# Designing a minibinder against primosomal replication protein N

The target is primosomal replication protein N from Betaproteobacteria, or possibly one domain of it: MDTNRLTLTGVVAELEALRYTPAGVPLVGLRIRHESQQIEAGAARRVNVEMAAVAIGEMAQRISALPSGSRISVEGFLARKSQQSYQIVLHICSLKTV

The starting binder is a helical protein of 90 residues: SRDEELLEIMERLLREIREEFERYRETGDAEGFKRRLRERFRKLLERVKNDPELADYLLEYFDAETPEEHLREHSEILRRMIEKIRRRLQ

Computed backbone of the complex, before any changes:
Amino acid sequence: MDTNRLTLTGVVAELEALRYTPAGVPLVGLRIRHESQQIEAGAARRVNVEMAAVAIGEMAQRISALPSGSRISVEGFLARKSQQSYQIVLHICSLKTV
Amino acid sequence: SRDEELLEIMERLLREIREEFERYRETGDAEGFKRRLRERFRKLLERVKNDPELADYLLEYFDAETPEEHLREHSEILRRMIEKIRRRLQ
């Protein structure tokens, strides 16, 4: 089985309203603003990125309850937002406030 | 077969959600209609949760607010799932 795991720390920059899938599973979208310094090709690089993410189920309920501006550490996998979308987002599987 | 059983269940569900919509039209109970549709689809998800090709249809975002939108979107999802199963059976 191939790996697909991404970890990211950042600030909740935008939090959408809680919604539901056809089966009534909670779903929420958000954007995570991340800033860091990374080493690439032996050189320091300042990174500023805003990552689109989604959560479903109990994770969606936990995320929907976060105060705006919360700092979070998340782990999940990359996939399309839906089968009908070309947007790639982080599907959040775990969450820790920092 | 399991796929044939699922096909029958989904075709029946497609008819049943139209009946639920007509009941909403008679009662005006929009929230009850939406809740009953979600419950029916939750049960469908439990039946297909170990079949990613089918479960994925039920875990995706869809944008529906009114009973009319819920009927349309739920019906569309079912039709796509039915088509997927029919292709498996060919």

The site centers on target residues Arg19 to Leu27, where two strands flank a loop formed by Pro22 and Ala23. It extends to Ile56 and a second loop, Lys81 to Gln84. The binder faces it with helices 2, 3 and 4 and the loop after helix 3.

Every structure and binding outcome here is a computational prediction, with no measurement behind it. Each trial makes replacements in the template, the best design up to that point, and is compared with it.

## Trial 1: Leu58Val

Binder Leu58, in helix 3, makes a backbone hydrogen bond to target Thr21. With valine, the design ranks lower, and no reliable binding pose emerges. Valine has the same backbone groups, but its β-branched side chain suits helices less well and may disturb their placement.

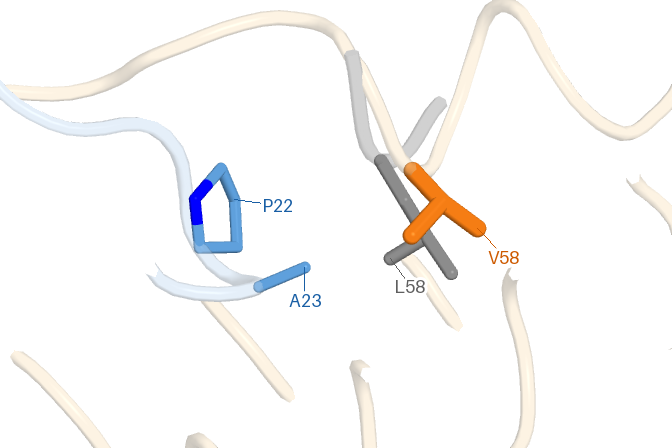
Leu58Val near target Pro22 and Ala23, with the old side chain gray, the new one orange and target residues blue. These views use one predicted model apiece and draw its polar contacts as dashes; the text follows the consensus of the predictions, so the two can differ.

## Trial 2: Tyr61Asp

Binder Tyr61, in the loop after helix 3, hydrogen-bonds to target Arg19 and rests against Arg19 and Leu27. Predicted binding is improved, and the variant becomes the template. Aspartate touches both residues and forms a salt bridge with Arg19, while binder Leu58 gains a backbone-to-backbone hydrogen bond with target Ala23. Pairing opposite charges probably explains the gain.

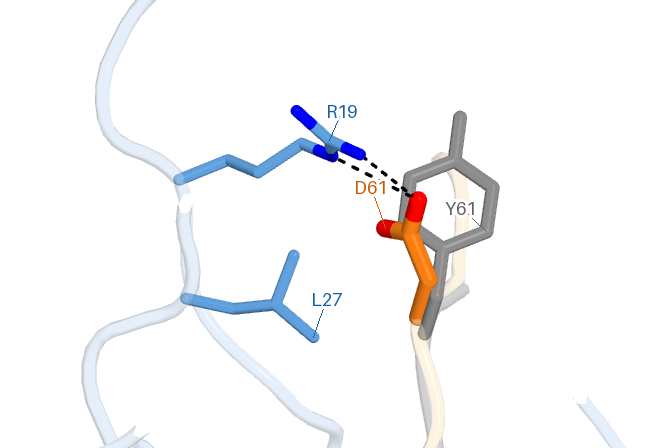
Tyr61Asp with target Arg19 and Leu27.

## Trial 3: Leu58Gln + Leu59Phe

Binder Leu58 now bonds through its backbone to target Thr21 and Ala23. Its helix 3 neighbor Leu59 only grazes target Thr21, Val25, Leu27 and Ile56. The variant is a far poorer predicted binder, with no dependable pose. Added polarity at 58, added bulk at 59, or both could be responsible.

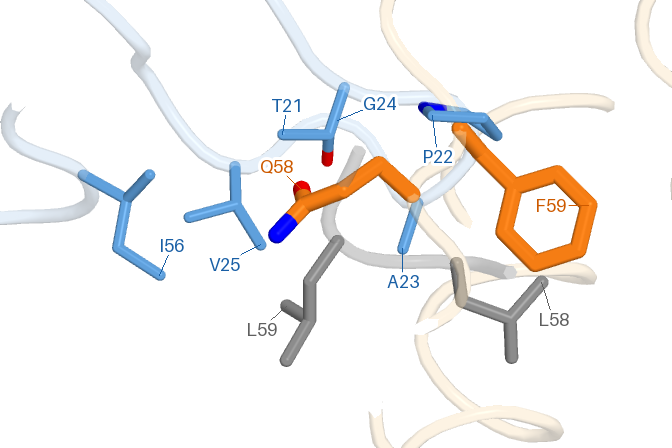
Leu58Gln + Leu59Phe laid onto the template's pose, near target Thr21 to Val25 and Ile56.

## Trial 4: Leu58Gln + Leu59Asp

The same two binder leucines, one hydrogen-bonded to the target and one brushing it, both become polar. Predicted binding is sharply reduced, and the binder cannot be placed with confidence. A charge beside the target's hydrophobic side chains may be costly, but the glutamine shared with trial 3 could also explain the loss.

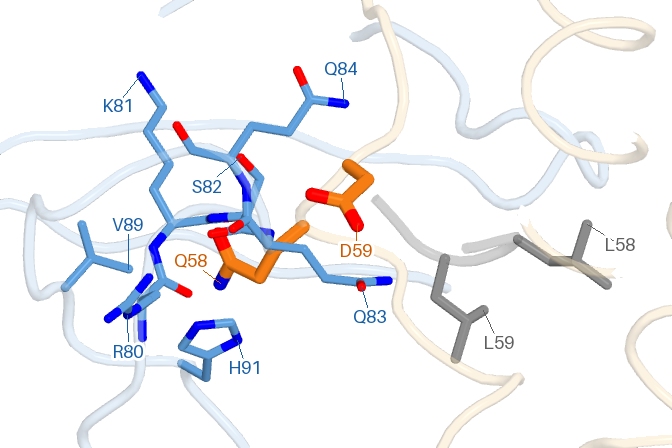
Leu58Gln + Leu59Asp laid onto the template's pose, with target Arg80 to Gln84, Val89 and His91.

## Trial 5: Leu59Tyr

Binder Leu59, lying lightly against target Thr21, Val25, Leu27 and Ile56, is replaced alone. The design ranks lower. Tyrosine packs against Ile56, and binder Phe41 reaches target Pro22. However, binder Leu58 loses its bond to target Ala23, and binder Asp61 leaves target Leu27. The ring seems to be accommodated at its neighbors' expense.

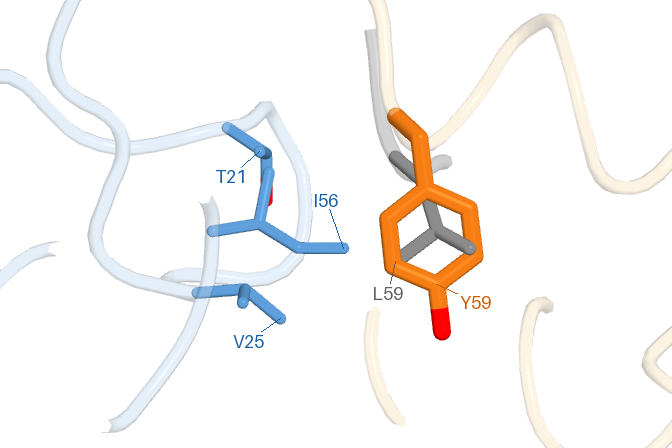
Leu59Tyr with target Thr21, Val25 and Ile56.

## Trial 6: Leu58Tyr

Tyrosine takes the place of binder Leu58, whose backbone holds target Thr21 and Ala23. This variant ranks far lower and has no trustworthy pose. Since valine also fares poorly, the backbone bonds may depend on a side chain of leucine's particular size and shape.

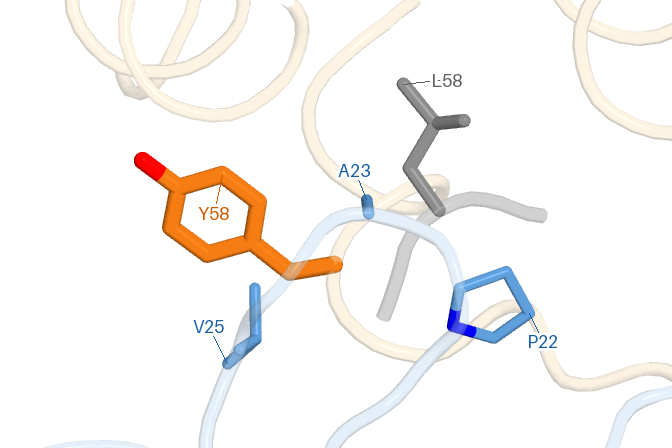
Leu58Tyr near target Pro22, Ala23 and Val25.

## Trial 7: Asp61Asn

Binder Asp61 forms the salt bridge with target Arg19 and touches Leu27. The asparagine variant is a poorer predicted binder. It keeps the Leu27 contact but offers Arg19 only a neutral hydrogen bond, and the bond from binder Leu58 to target Ala23 disappears. The two side chains are almost the same size, so the comparison points to charge.

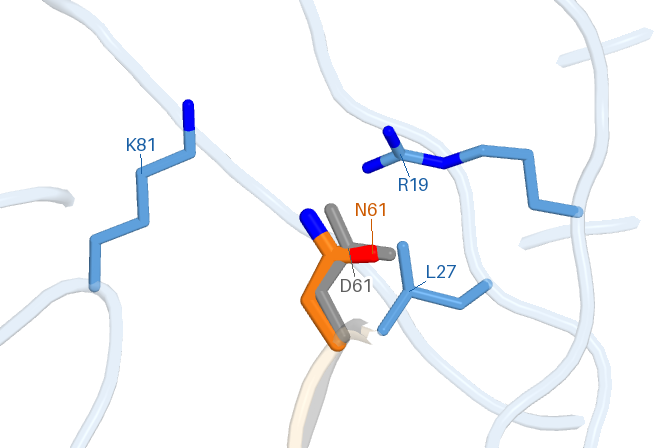
Asp61Asn with target Arg19, Leu27 and Lys81.

## Trial 8: Asp61Phe

An aromatic ring replaces binder Asp61, the charged partner of target Arg19. Predicted binding is reduced. Phenylalanine lies against target Arg19 and Leu27, and binder Phe41 picks up target Pro22, but the salt bridge and binder Leu58's bond to target Ala23 are gone. Packing apparently cannot make up for them.

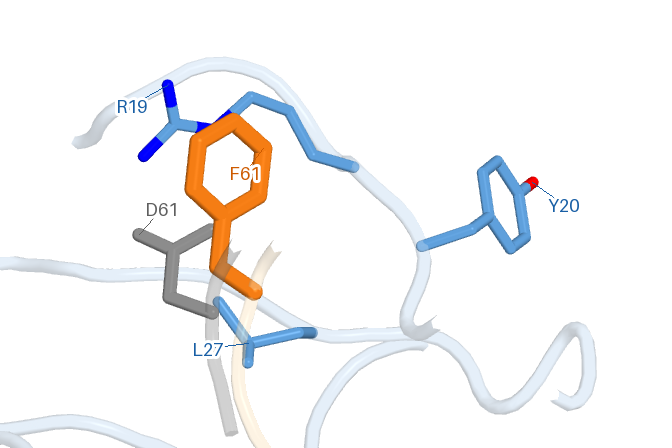
Asp61Phe with target Arg19, Tyr20 and Leu27.

## Trial 9: Leu58Phe + Asp61Leu

Binder Leu58 supplies the backbone bonds to target Thr21 and Ala23, and binder Asp61 the salt bridge to target Arg19. Replacing both gives a much poorer predicted binder whose pose is uncertain. Earlier trials make a ring at 58 and an uncharged residue at 61 both plausible causes.

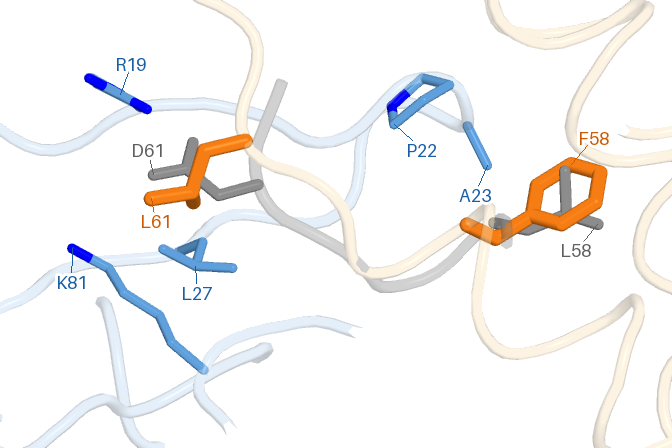
Leu58Phe + Asp61Leu near target Arg19, Pro22, Ala23, Leu27 and Lys81.

## Trial 10: Arg38Phe + Glu60Asp

Binder Arg38, in helix 2, touches target Gly24. Binder Glu60, in the loop, lies against target Ser82 and Gln83 and hydrogen-bonds to both the backbone and side chain of Gln83. The variant ranks higher and is carried forward.

Phe38 covers target Pro22 as well as Gly24, a largely nonpolar surface that should suit a ring. Asp60 retains the packing and the bond to the Gln83 backbone, though not the side-chain bond. Binder Leu59 also settles against target Val25. The gain cannot be assigned to either replacement alone.

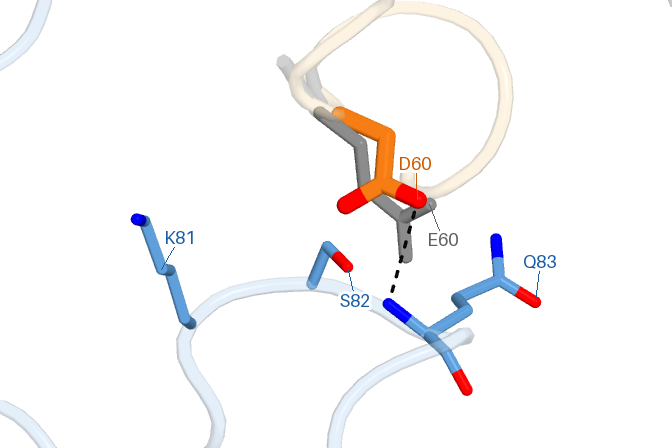
Glu60Asp with target Lys81, Ser82 and Gln83.

## Trial 11: Leu59Phe

In the new template, binder Leu59 rests on target Val25. With phenylalanine, predicted binding is greatly reduced. The ring contacts target Ile56 instead, binder Leu58 loses its bond to target Ala23, and binder Asp60 parts from target Ser82. As with tyrosine, the extra bulk probably shifts this stretch of the binder.

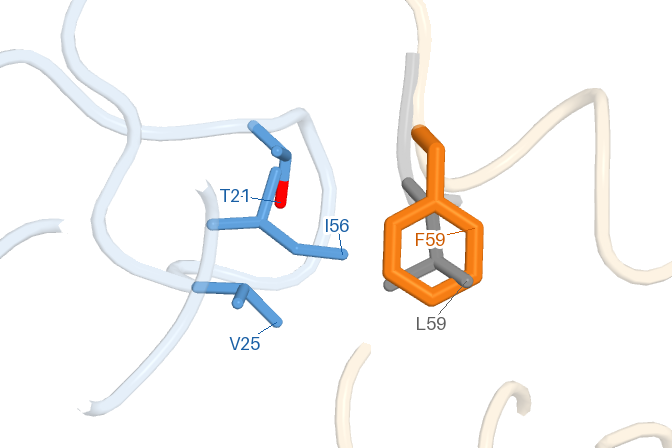
Leu59Phe with target Thr21, Val25 and Ile56.

## Trial 12: Arg42Tyr + His70Met

Binder Arg42, in helix 2, hydrogen-bonds to the backbone of target Ala23 and Gly24. Binder His70, in helix 4, has no lasting contact with the target. The pair yields a better predicted binder, which becomes the template.

Tyr42 trades the hydrogen bonds for packing against target Val25, and Met70 likewise makes no persistent contact. Covering the hydrophobic valine is a plausible benefit, but methionine could contribute through the binder's own fold.

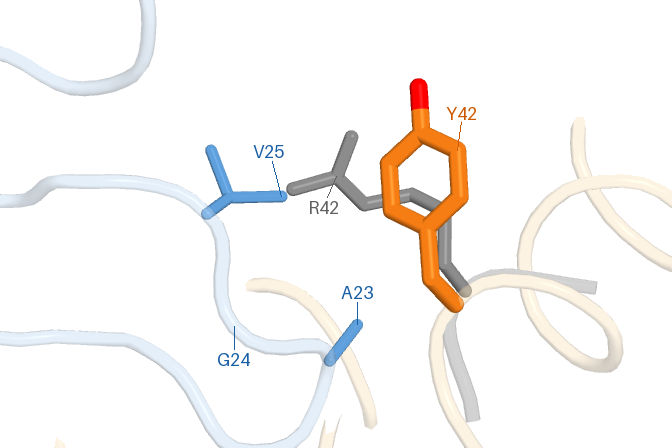
Arg42Tyr with target Ala23, Gly24 and Val25.

## Trial 13: Phe62Ile + His74Gln

Binder Phe62, in the loop, lies against target Thr21 and Pro22. Binder His74, in helix 4, touches Pro22 and hydrogen-bonds to its backbone. Predicted binding is essentially unchanged, so the template stays. Ile62 keeps only the Pro22 contact, Gln74 reproduces both of histidine's interactions, and binder Phe41 gains a contact with Pro22. The proline remains well covered, which may explain the tolerance.

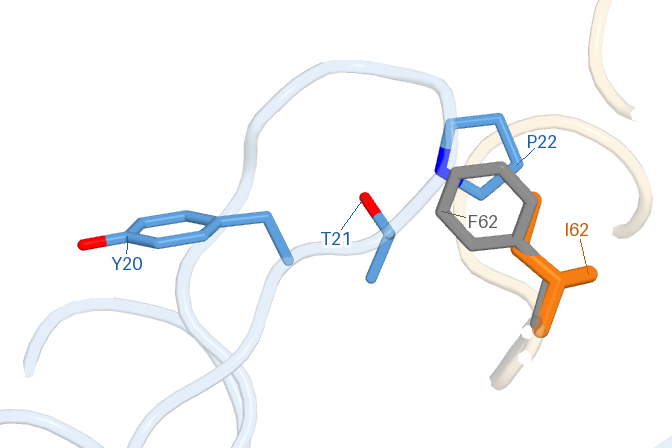
Phe62Ile with target Tyr20, Thr21 and Pro22.

## Trial 14: Ile85Val

Binder Ile85, in helix 4, makes no sustained contact with the target. The variant ranks about level with the template and is not adopted. Valine also stays clear of the target, so removing one methyl group here probably matters little.

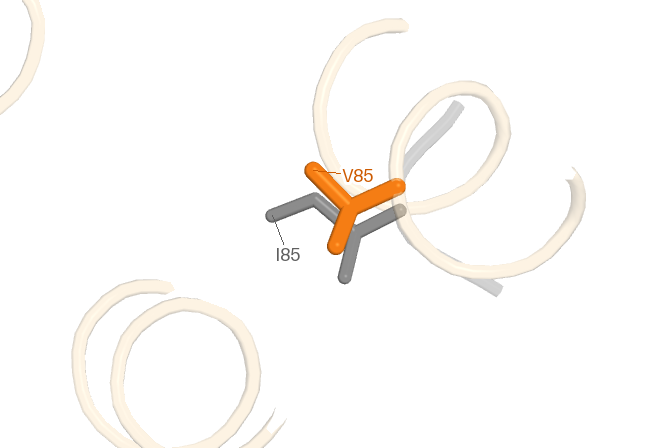
Ile85Val, with no target residue near enough to be drawn.

## Trial 15: Tyr57Leu + Phe62Ile

Binder Tyr57, in helix 3, only skims target Pro22 and Gln83, while binder Phe62 packs against target Thr21 and Pro22. Predicted binding is about the same, and the template is retained. Leu57 is as peripheral as tyrosine, and Ile62 again holds Pro22 alone. Neither aromatic ring appears essential.

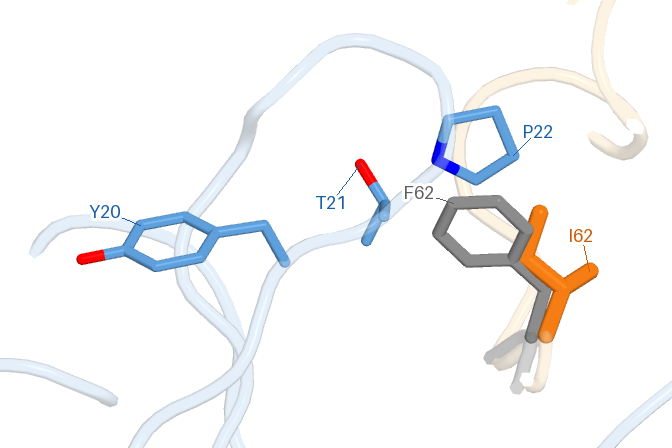
Phe62Ile with target Tyr20, Thr21 and Pro22.

## Trial 16: Leu59Phe + Asp61Phe

Binder Leu59 now packs against target Val25 and Ile56, and binder Asp61 pairs with target Arg19 and touches Leu27. The variant ranks far lower, with no convincing pose. Each replacement lowers the ranking alone on an earlier template, so crowding and loss of charge probably both contribute.

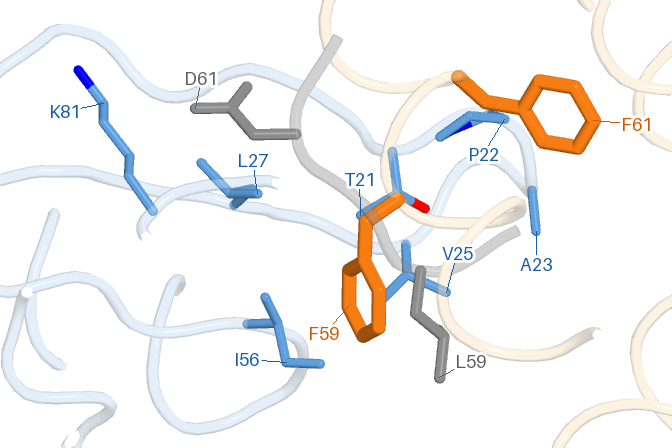
Leu59Phe + Asp61Phe laid onto the template's pose, near target Thr21 to Ala23, Val25, Leu27, Ile56 and Lys81.

## The resulting design

The best design overall comes from trial 12 and carries Arg38Phe + Arg42Tyr + Glu60Asp + Tyr61Asp + His70Met. It ranks far higher than the start, and its interface is predicted with confidence.

Its sequence is: SRDEELLEIMERLLREIREEFERYRETGDAEGFKRRLFERFYKLLERVKNDPELADYLLDDFDAETPEEMLREHSEILRRMIEKIRRRLQ

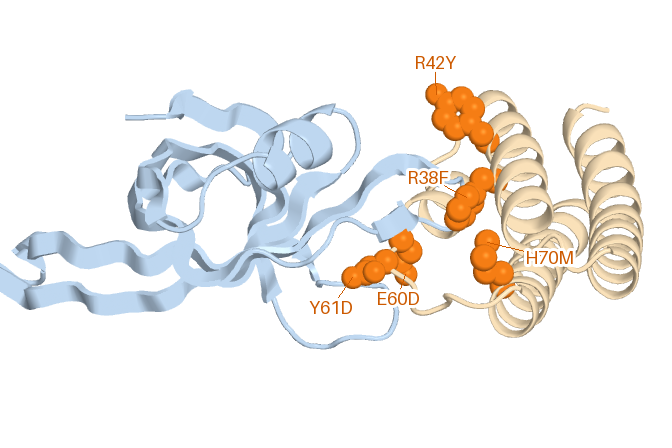
The whole final complex, with the target pale blue, the binder pale orange and side chains that differ from the start as orange spheres.

## What this target wants from a binder

The predictions favor a closely fitted segment at binder positions 58 to 61. Leucine is preferred at 58, where the backbone bonds to target Thr21 and Ala23, and at 59, against target Val25 and Ile56. An acidic residue at 60 bonds to the backbone of target Gln83, and aspartate at 61 pairs with target Arg19.

They also favor nonpolar cover for the target's Pro22 loop and its flanks. Binder Phe38 meets target Tyr20, Pro22 and Gly24, binder Tyr42 meets Val25, and binder Leu45 meets Ala23, although the two rings are tested only alongside other replacements. Binder positions 62, 74 and 77 surround Pro22. Phenylalanine or isoleucine serves at 62, histidine or glutamine provides the hydrogen bond at 74, and isoleucine fills 77.

The changes to avoid, according to the predictions, are replacing Leu58, placing an aromatic ring at 59 and removing the negative charge at 61. A new packing contact is unlikely to help if it costs a backbone hydrogen bond or the salt bridge.